Target, a protein-tyrosine-phosphatase from Bacteroidota: MIKVLFVCSKNKWRSRTAETIFKNTAGLHVRSAGTERSAQIRLTQKLIEWAEVIFVMENKHKTRIQKTFRAALENQELVVLDIPDLYPYMDEALIKLLEDSVAYYFEEE

Starting minibinder: VSPEIKERAKLIVRRILQRIMYRILSAIKRAATGGYDDYYDDDDGYEGYLRMPPAVRALIQAVIELHERLPELFDRLIDRILA

The two are predicted to dock like this:
């Protein structure tokens, strides 16, 4: 099982959609969180330590993790998906972007 | 040309197109907000998009729709060129 964490700002739309569509994928153990204090599930040092691959929606999330949680970052792979915050939960275009981006990453392995 | 090479080319093109789409949408958002949201992690995001003028939302949707069509066009071109 590969431990995958999806991160966006509020854990409301993008990362929550990602958790939903990938949670039943064989070989993956999926969680999600947000970087903002108002997030539904706030990103923590324990979540970062748990993850083996961290998919962030935008580069600003990567920067935030590197600044705030540097001590927790060791062997994790931190991948920027470039998915803008322009989609509601389970939007069909958002799902396609997430599927294509994650498939691209795993084809590279 | 092997099917594996064709499929890898298609994946690479899709990733490039997604990065271009992201840059275009970010530029539209910056223009619509005067650039303020670029400096803070807590921008309004999708909720901010819903409050944008209808013409700006229509432009954003047109870019999204174009990005949905472009990968299929490039898939067809790759299949033709690398036949």
């Amino acid at each position: 099982m590969i431990k995958v964490l999806f991160v966006c700002s509020k854990n409301k739309w993008r990362s929550r959609t990602a958790e939903t569509i990938f949670k039943n994928t064989a070989g993956l153990h999926v969680r999600s969180a947000g970087t903002e204090r108002s997030a539904q599930i706030r990103l923590t040092q324990k979540l970062i330590e748990w993850a083996e691959v961290i998919f962030v929606m935008e580069n600003k999330h990567k920067t935030r993790i590197q600044k705030t949680f540097r001590a927790a970052l060791e062997n994790q792979e931190l991948v920027v998906l470039d998915i803008p915050d322009l989609y509601p939960y389970m939007d069909e275009a958002l799902i396609k972007l997430l599927e294509d981006s994650v498939a691209y990453y795993f084809e590279e392995e | 040309v092997s099917p594996e090479i064709k499929e890898r080319a298609k994946l690479i093109v899709r990733r490039i197109l997604q990065r271009i789409m992201y840059r275009i949408l970010s530029a539209i958002k910056r223009a619509a907000t005067g650039g303020y949201d670029d400096y803070y992690d807590d921008d309004d995001g999708y909720e901010g998009y819903l409050r944008m003028p209808p013409a700006v939302r229509a432009l954003i949707q047109a870019v999204i729709e174009l990005h949905e069509r472009l990968p299929e066009l490039f898939d067809r071109l790759i299949d033709r060129i690398l036949a």

All structures and outcomes below are predicted by computation, and none has been checked by experiment.

## Variant 1

The binder edits R8M and D42R leave predicted affinity about the same. In helix 1, R8 gives up a salt bridge with target E108, and in the loop after that helix, position 42 stops resting on target E36. Neither new side chain finds a steady partner, which suggests that both old contacts are dispensable. The starting design remains the parent sequence.

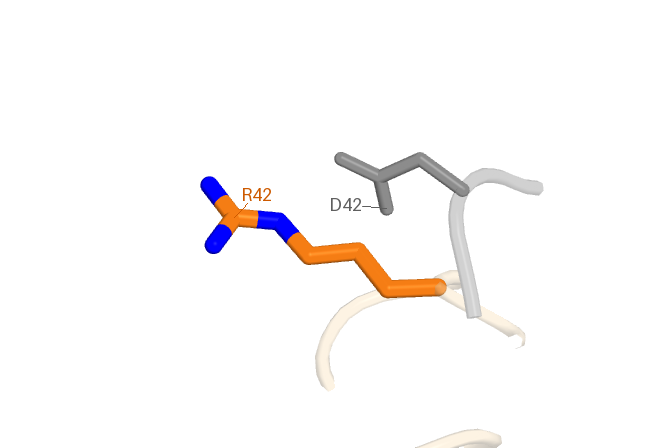
D42R, with the old binder laid onto the new pose and no target residue near enough to draw; close-ups show old side chains in gray, new ones in orange and target residues in blue. These views use one predicted model apiece and draw its polar contacts as dashes; a bond that most other predictions lack is treated as absent in the text.

## Variant 2

With E4R, S26M and E65R, the binder is predicted to bind more tightly. M26 in helix 1 packs on target P84, a nonpolar ring that the short serine did not steadily reach. Positions 4 and 65 have no steady target contact before or after, although swapping two acids for arginines may suit the target's many acidic residues. The edits cannot be credited separately, and all three enter the parent sequence.

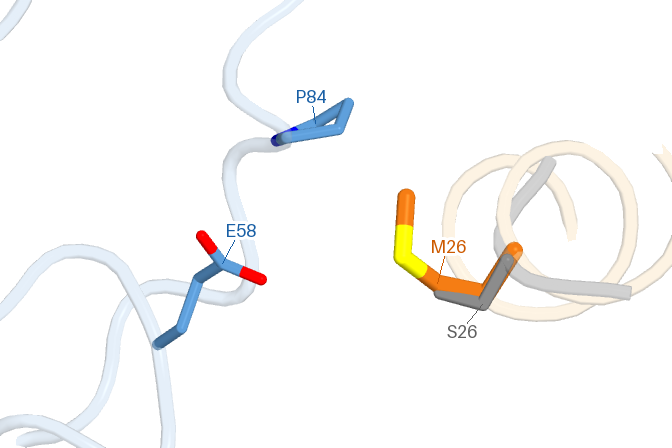
S26M with target E58 and P84.

## Variant 3

Combining L11I, R15K and Y22L in helix 1 is expected to reduce affinity. R15 hydrogen-bonds to the backbone of target V80 and L81 and pairs with target D82, whereas lysine only packs on target Y104. Y22 hydrogen-bonds to target E58 and lies against D82, I83 and P84, while leucine meets target L97 instead. I11 loses the leucine's packing on target A103 and only grazes E107. The whole pose shifts, plausibly because several anchors go at once. The parent sequence stays.

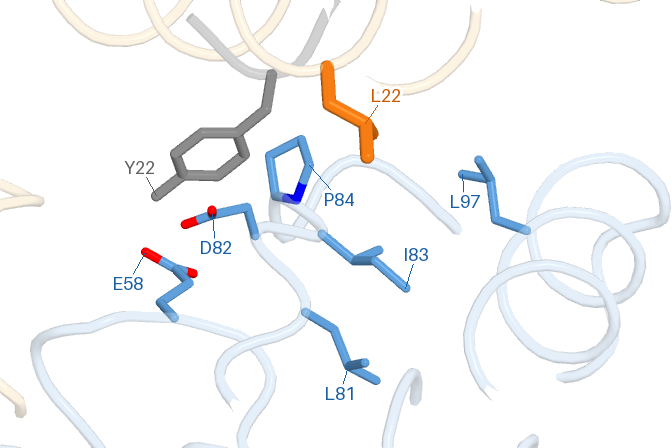
Y22L with target E58, L81, D82, I83, P84 and L97.

## Variant 4

R15K, Y22W and I64V together come out far behind in the prediction. The complex has no reliable pose, so new contacts cannot be read. Lysine lacks arginine's broad hydrogen-bonding group, tryptophan lacks the tyrosine hydroxyl that reaches target E58, and valine shortens the helix 3 side chain resting on target Y87. Any of these could contribute, and none is kept.

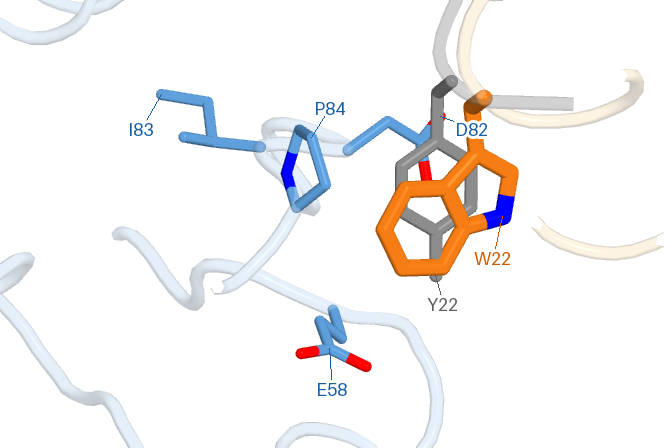
Y22W with target E58, D82, I83 and P84.

## Variant 5

Q18F alone makes a poorer predicted binder. From helix 1, the glutamine packs on target L97 and hydrogen-bonds to target S101 and the L81 backbone. Phenylalanine packs on target L97 and D100 but can form neither bond. The added nonpolar surface apparently does not compensate for leaving those polar groups without their partner, and Q18 stays.

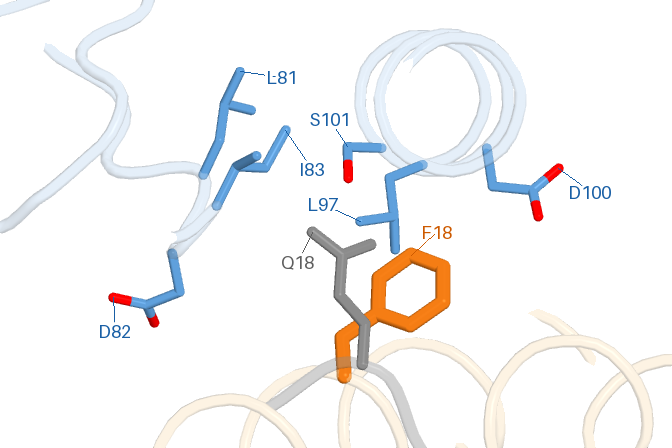
Q18F with target L81, D82, I83, L97, D100 and S101.

## Variant 6

The set R14V, R19E and H67E has little net effect on predicted affinity. V14 still packs on target D100 but loses the salt bridge, and E19 replaces a bridge to target D82 with a like charge beside it. Position 67 in helix 3 only brushes the target either way. These two helix 1 bridges seem expendable, though a new hydrogen bond from the binder's D43 backbone to target K10 may offset some loss. The parent sequence is unchanged.

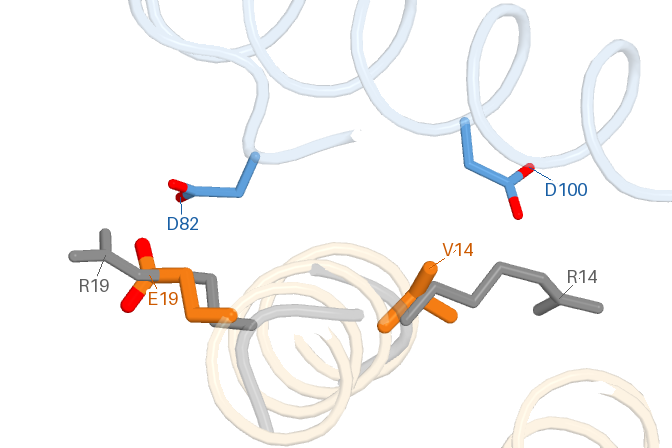
R14V and R19E with target D82 and D100.

## Variant 7

The binder carrying R14Y and I60M is predicted to bind more weakly. Y14 hardly touches target D100, losing both the arginine's packing and its salt bridge. In helix 3, M60 packs on target L86, which the isoleucine only grazed, while binder M26 loses target P84. Since variant 6 tolerates losing the bridge, the cost may lie in the fit of the tyrosine or the methionine. Both edits are dropped.

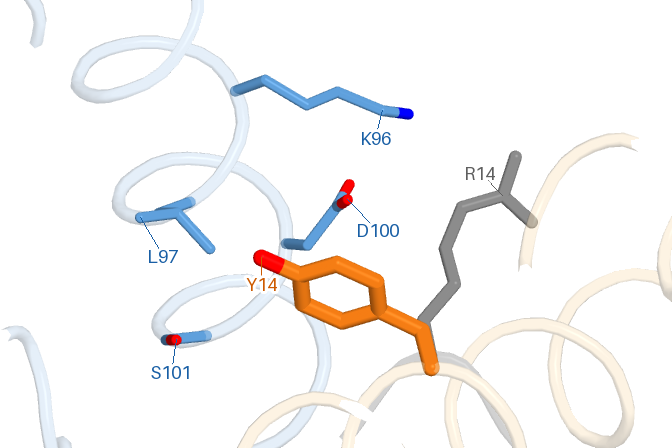
R14Y with target K96, L97, D100 and S101.

## Variant 8

M21Y, G45Y and Y46S come out level with the parent sequence in the prediction. Y46, at the start of helix 2, packs on target L86, Y87 and P88 and hydrogen-bonds with D85. Serine gives this up, but the new Y45 packs on the same residues plus target W13 and makes a backbone hydrogen bond to D85. One tyrosine appears to stand in for the other. In helix 1, Y21 loses the methionine's contact with target L97. The edits are not adopted.

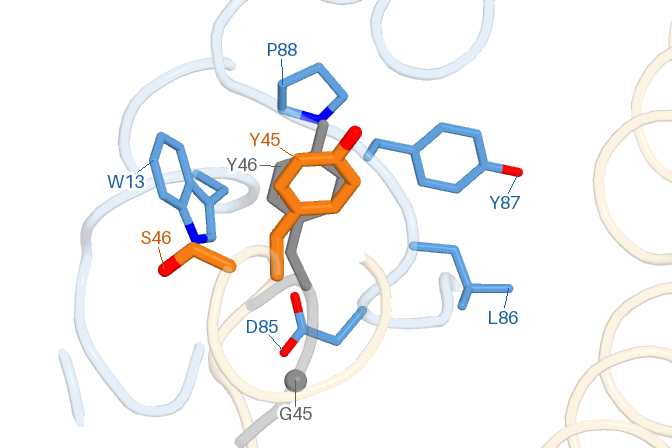
G45Y and Y46S with target W13, D85, L86, Y87 and P88, the old binder laid onto the new pose.

## Variant 9

M52L is not expected to change affinity appreciably. Neither side chain makes steady target contact from this loop position, so a similar hydrophobic residue probably has little to alter. The parent sequence keeps M52.

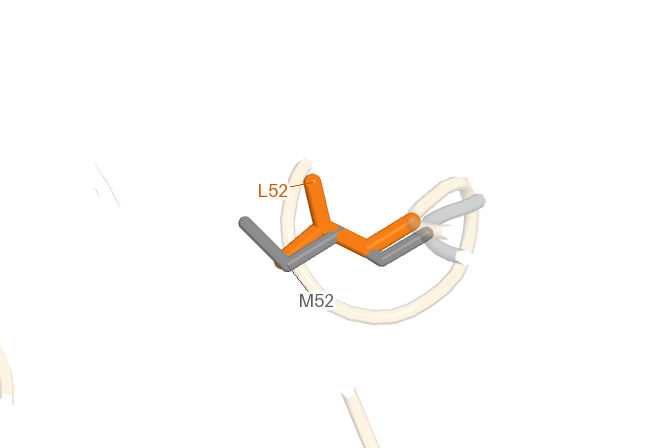
M52L, with no target residue near enough to draw.

## Variant 10

L25H is expected to enhance affinity. In helix 1, leucine packs only on target L86, while the flat histidine ring lies against both P84 and L86. Binder Y46 gains packing on target D85, and binder I60 on L86. Meanwhile, binder Q18 and M21 lose their packing on target L97, and M26 on P84. A closer fit around the target's P84–L86 loop seems to outweigh these losses. H25 joins the parent sequence.

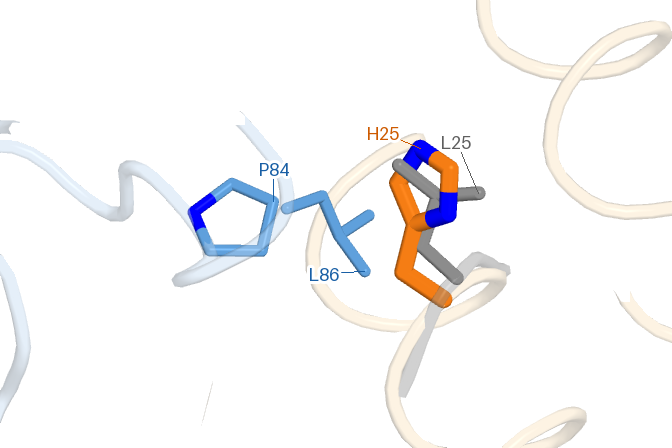
L25H with target P84 and L86.

## Variant 11

After D41Y, predicted affinity is essentially unchanged. The aspartate's salt bridge with target R64 disappears, and the tyrosine finds no steady contact. This part of the binder's loop appears to contribute little, and the edit is not kept.

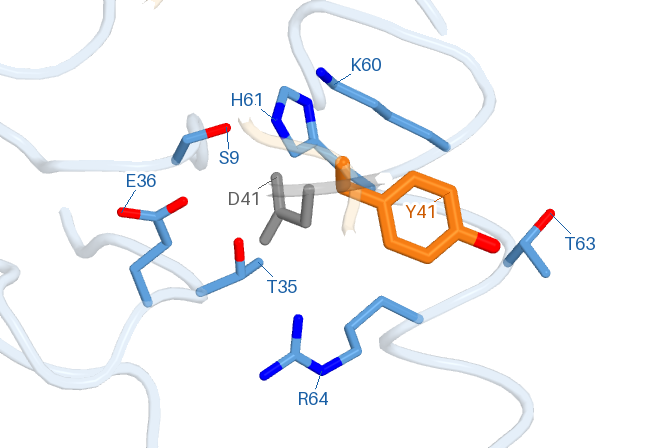
D41Y with target S9, T35, E36, K60, H61, T63 and R64.

## Variant 12

G45P comes out behind in the prediction. Glycine only brushes target D85, and proline packs on target W13. However, the neighboring binder Y46 loses its own packing on W13 and its backbone-to-backbone hydrogen bond with D85. Position 45 accepts tyrosine in variant 8, so the likely problem is proline's constraint on the backbone more than its size. G45 stays.

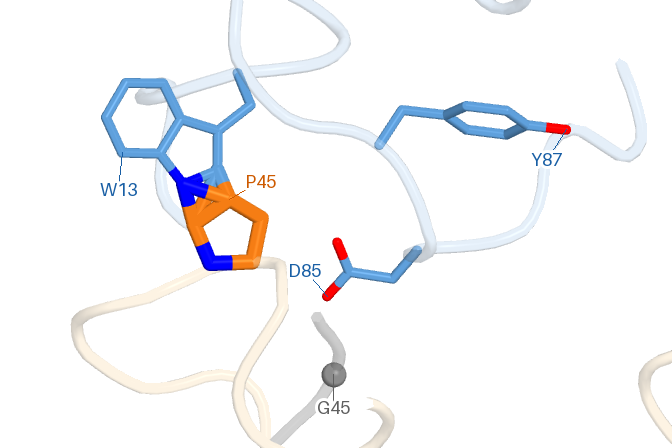
G45P with target W13, D85 and Y87, the old binder laid onto the new pose.

## Variant 13

The single edit I64Y gives a much poorer predicted binder. Isoleucine packs on target Y87, yet the larger tyrosine scarcely touches it. Elsewhere, binder R15 loses its bridge to target D82 and binder Y46 its packing on D85, despite some new contacts along helix 1. The ring probably does not fit the isoleucine's space and disturbs how the binder sits. I64 is retained.

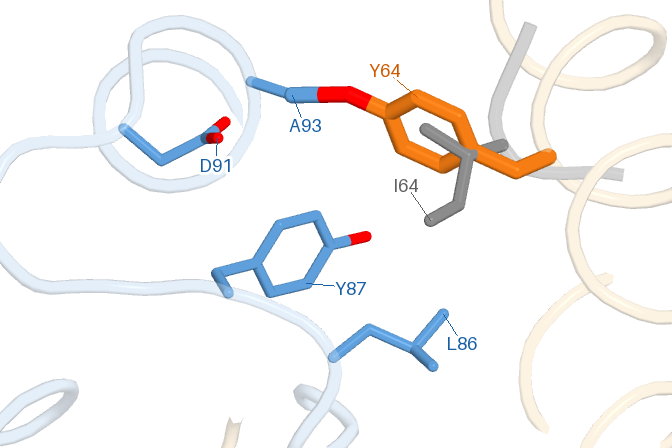
I64Y with target L86, Y87, D91 and A93.

## Variant 14

R8F, L11F and I60M are together expected to reduce affinity. F8 trades the bridge to target E108 for packing on target Y104. F11 packs on target Y104 and Y105 but loses the leucine's contacts with A103 and E107, and binder R15 comes off Y104. M60 packs on target L86, as isoleucine does. The two rings may crowd Y104, but I60M also appears in variant 7 and could share the cost. The parent sequence stands.

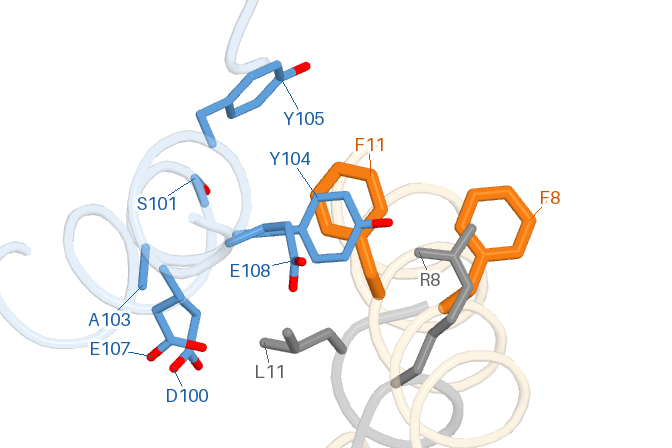
L11F and R8F with target D100, S101, A103, Y104, Y105, E107 and E108.

## Variant 15

With Q18F and Y22K, the binder is predicted to bind far more weakly, and its placement on the target becomes uncertain. In the current parent sequence, Q18 hydrogen-bonds to the backbone of target D82, while Y22 bonds to target E58 and covers D82 through P84. Q18F is already unfavorable in variant 5. The larger drop here suggests that lysine cannot replace the ring, even beside acidic residues. Neither edit is kept.

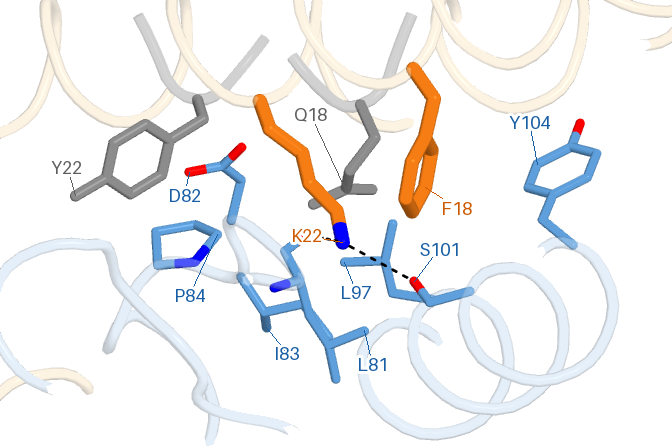
Y22K and Q18F with target L81, D82, I83, P84, L97, S101 and Y104.

## Variant 16

I12R with P71K yields a better predicted binder. In helix 1, I12 only grazes target Y104, whereas arginine reaches E108 and forms a salt bridge. In helix 3, P71 has no steady target contact, and lysine pairs with target D100. Both supply positive charge to an acidic target helix, and removing a proline may also steady the binder's helix 3. Their separate contributions are unknown, and both pass into the parent sequence.

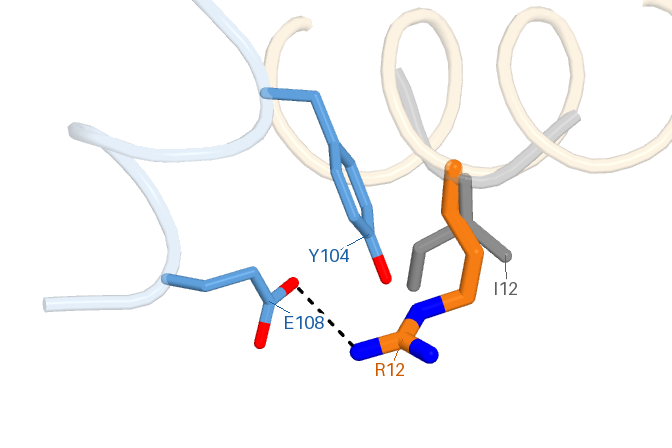
I12R with target Y104 and E108.

## Variant 17

The pair Q18M and Y46D comes out behind in the prediction. M18 packs on target I83 and L97 but gives up the hydrogen bonds to target L81 and S101. D46 keeps only the contact with target W13, losing the packing from D85 through P88 and the hydrogen bonds with D85. Unlike in variant 8, no neighboring tyrosine fills in. Either loss could explain the result, and both edits are discarded.

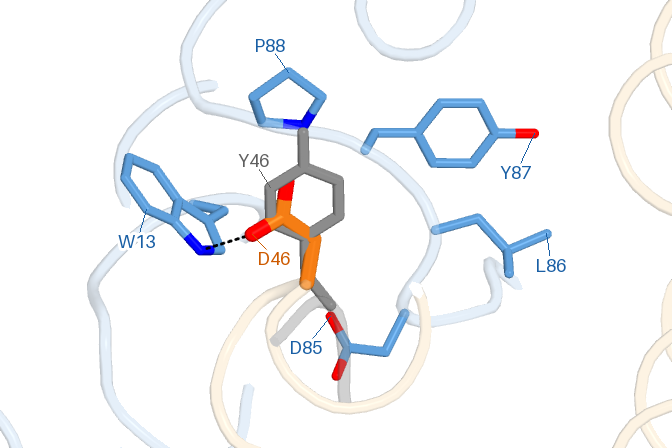
Y46D with target W13, D85, L86, Y87 and P88.

## Variant 18

Q18E, Y22F and Y46R are expected to reduce affinity sharply. E18 keeps the bond to target S101 but loses the one to the L81 backbone, and it puts a negative charge near target D100. F22 preserves the ring's packing but has no hydroxyl for target E58. R46 packs only on target Y87 and P88, and binder I64 loses Y87. The damage may add up across these sites. The parent sequence is unchanged.

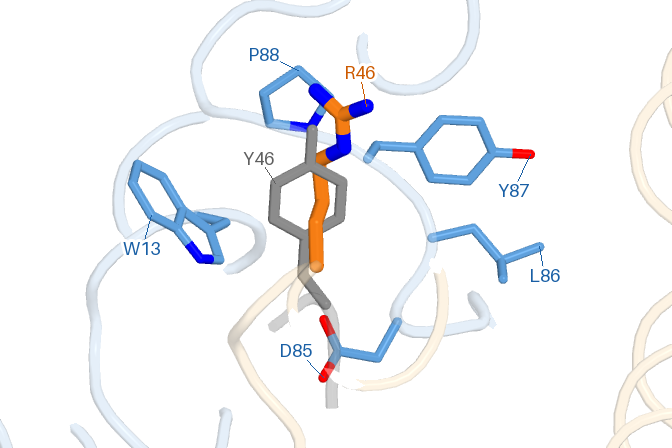
Y46R with target W13, D85, L86, Y87 and P88.

## Variant 19

L11E, Y22A and H25Y make a far poorer predicted binder. E11 still packs on target Y104 but brings a like charge close to target E107, and binder R4 loses its bridge to that residue. A22 touches only target D82, giving up E58, I83 and P84. Y25 packs on target P84 and L86 just as histidine does, so the contacts point more toward the other two edits, without isolating either. None is kept.

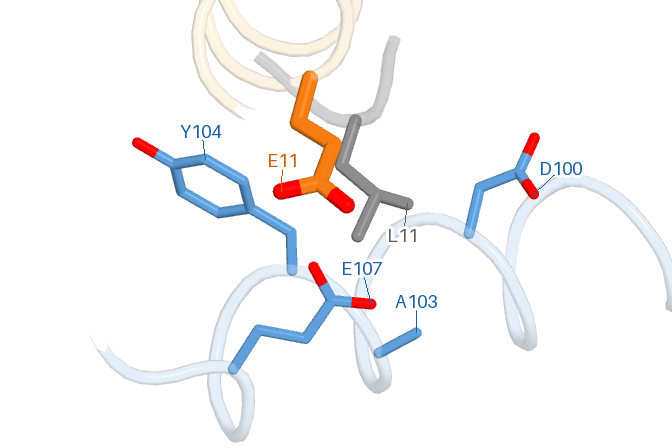
L11E with target D100, A103, Y104 and E107.

## Final design and what the predictions favor

The best design is variant 16, which carries E4R, I12R, L25H, S26M, E65R and P71K. It has a confidently modelled interface and is predicted to bind much more tightly than the starting design.

Final sequence: VSPRIKERAKLRVRRILQRIMYRIHMAIKRAATGGYDDYYDDDDGYEGYLRMPPAVRALIQAVIRLHERLKELFDRLIDRILA

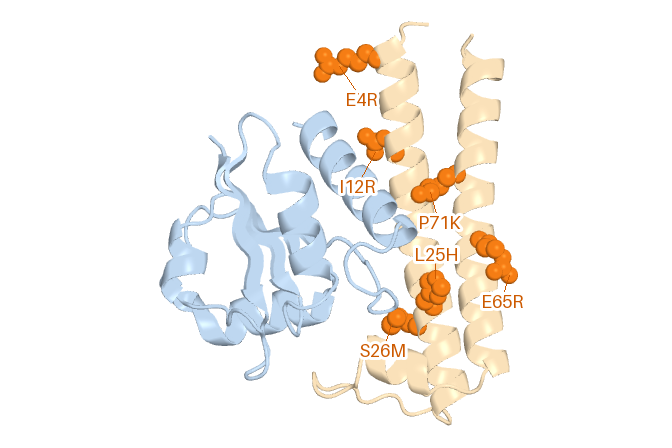
The whole final complex, with the target in pale blue, the binder in pale orange and side chains that differ from the start as orange spheres.

The predictions favor a binder that grips the target's stretch from V80 to P88. Helix 1 supplies R15 for target D82 and the V80–L81 backbone, an amide at 18 for target L81 and S101, and a tyrosine at 22 that covers P84 and bonds to E58. Every variant replacing R15, Q18 or Y22 is a poorer predicted binder, though only Q18F is tested alone. Further along the target loop, the predictions favor histidine at binder 25 against P84 and L86, a tyrosine at 46 (or possibly 45) against W13 and D85 through P88, and isoleucines at 60 and 64 against L86 and Y87.

On the target helix bearing D100, Y104, E107 and E108, they favor leucine at binder 11 with basic residues around it. The final design makes salt bridges there from R4, R8, R12, R14 and K71, although those from R8 and R14 appear dispensable, as does the loop contact at 41.

The clearest things to avoid are phenylalanine at 18, proline at 45 and tyrosine at 64. Combined edits also argue, less directly, against acids at 11 or 18, losing the ring or hydroxyl at 22, and removing Y46 with no tyrosine to take its place.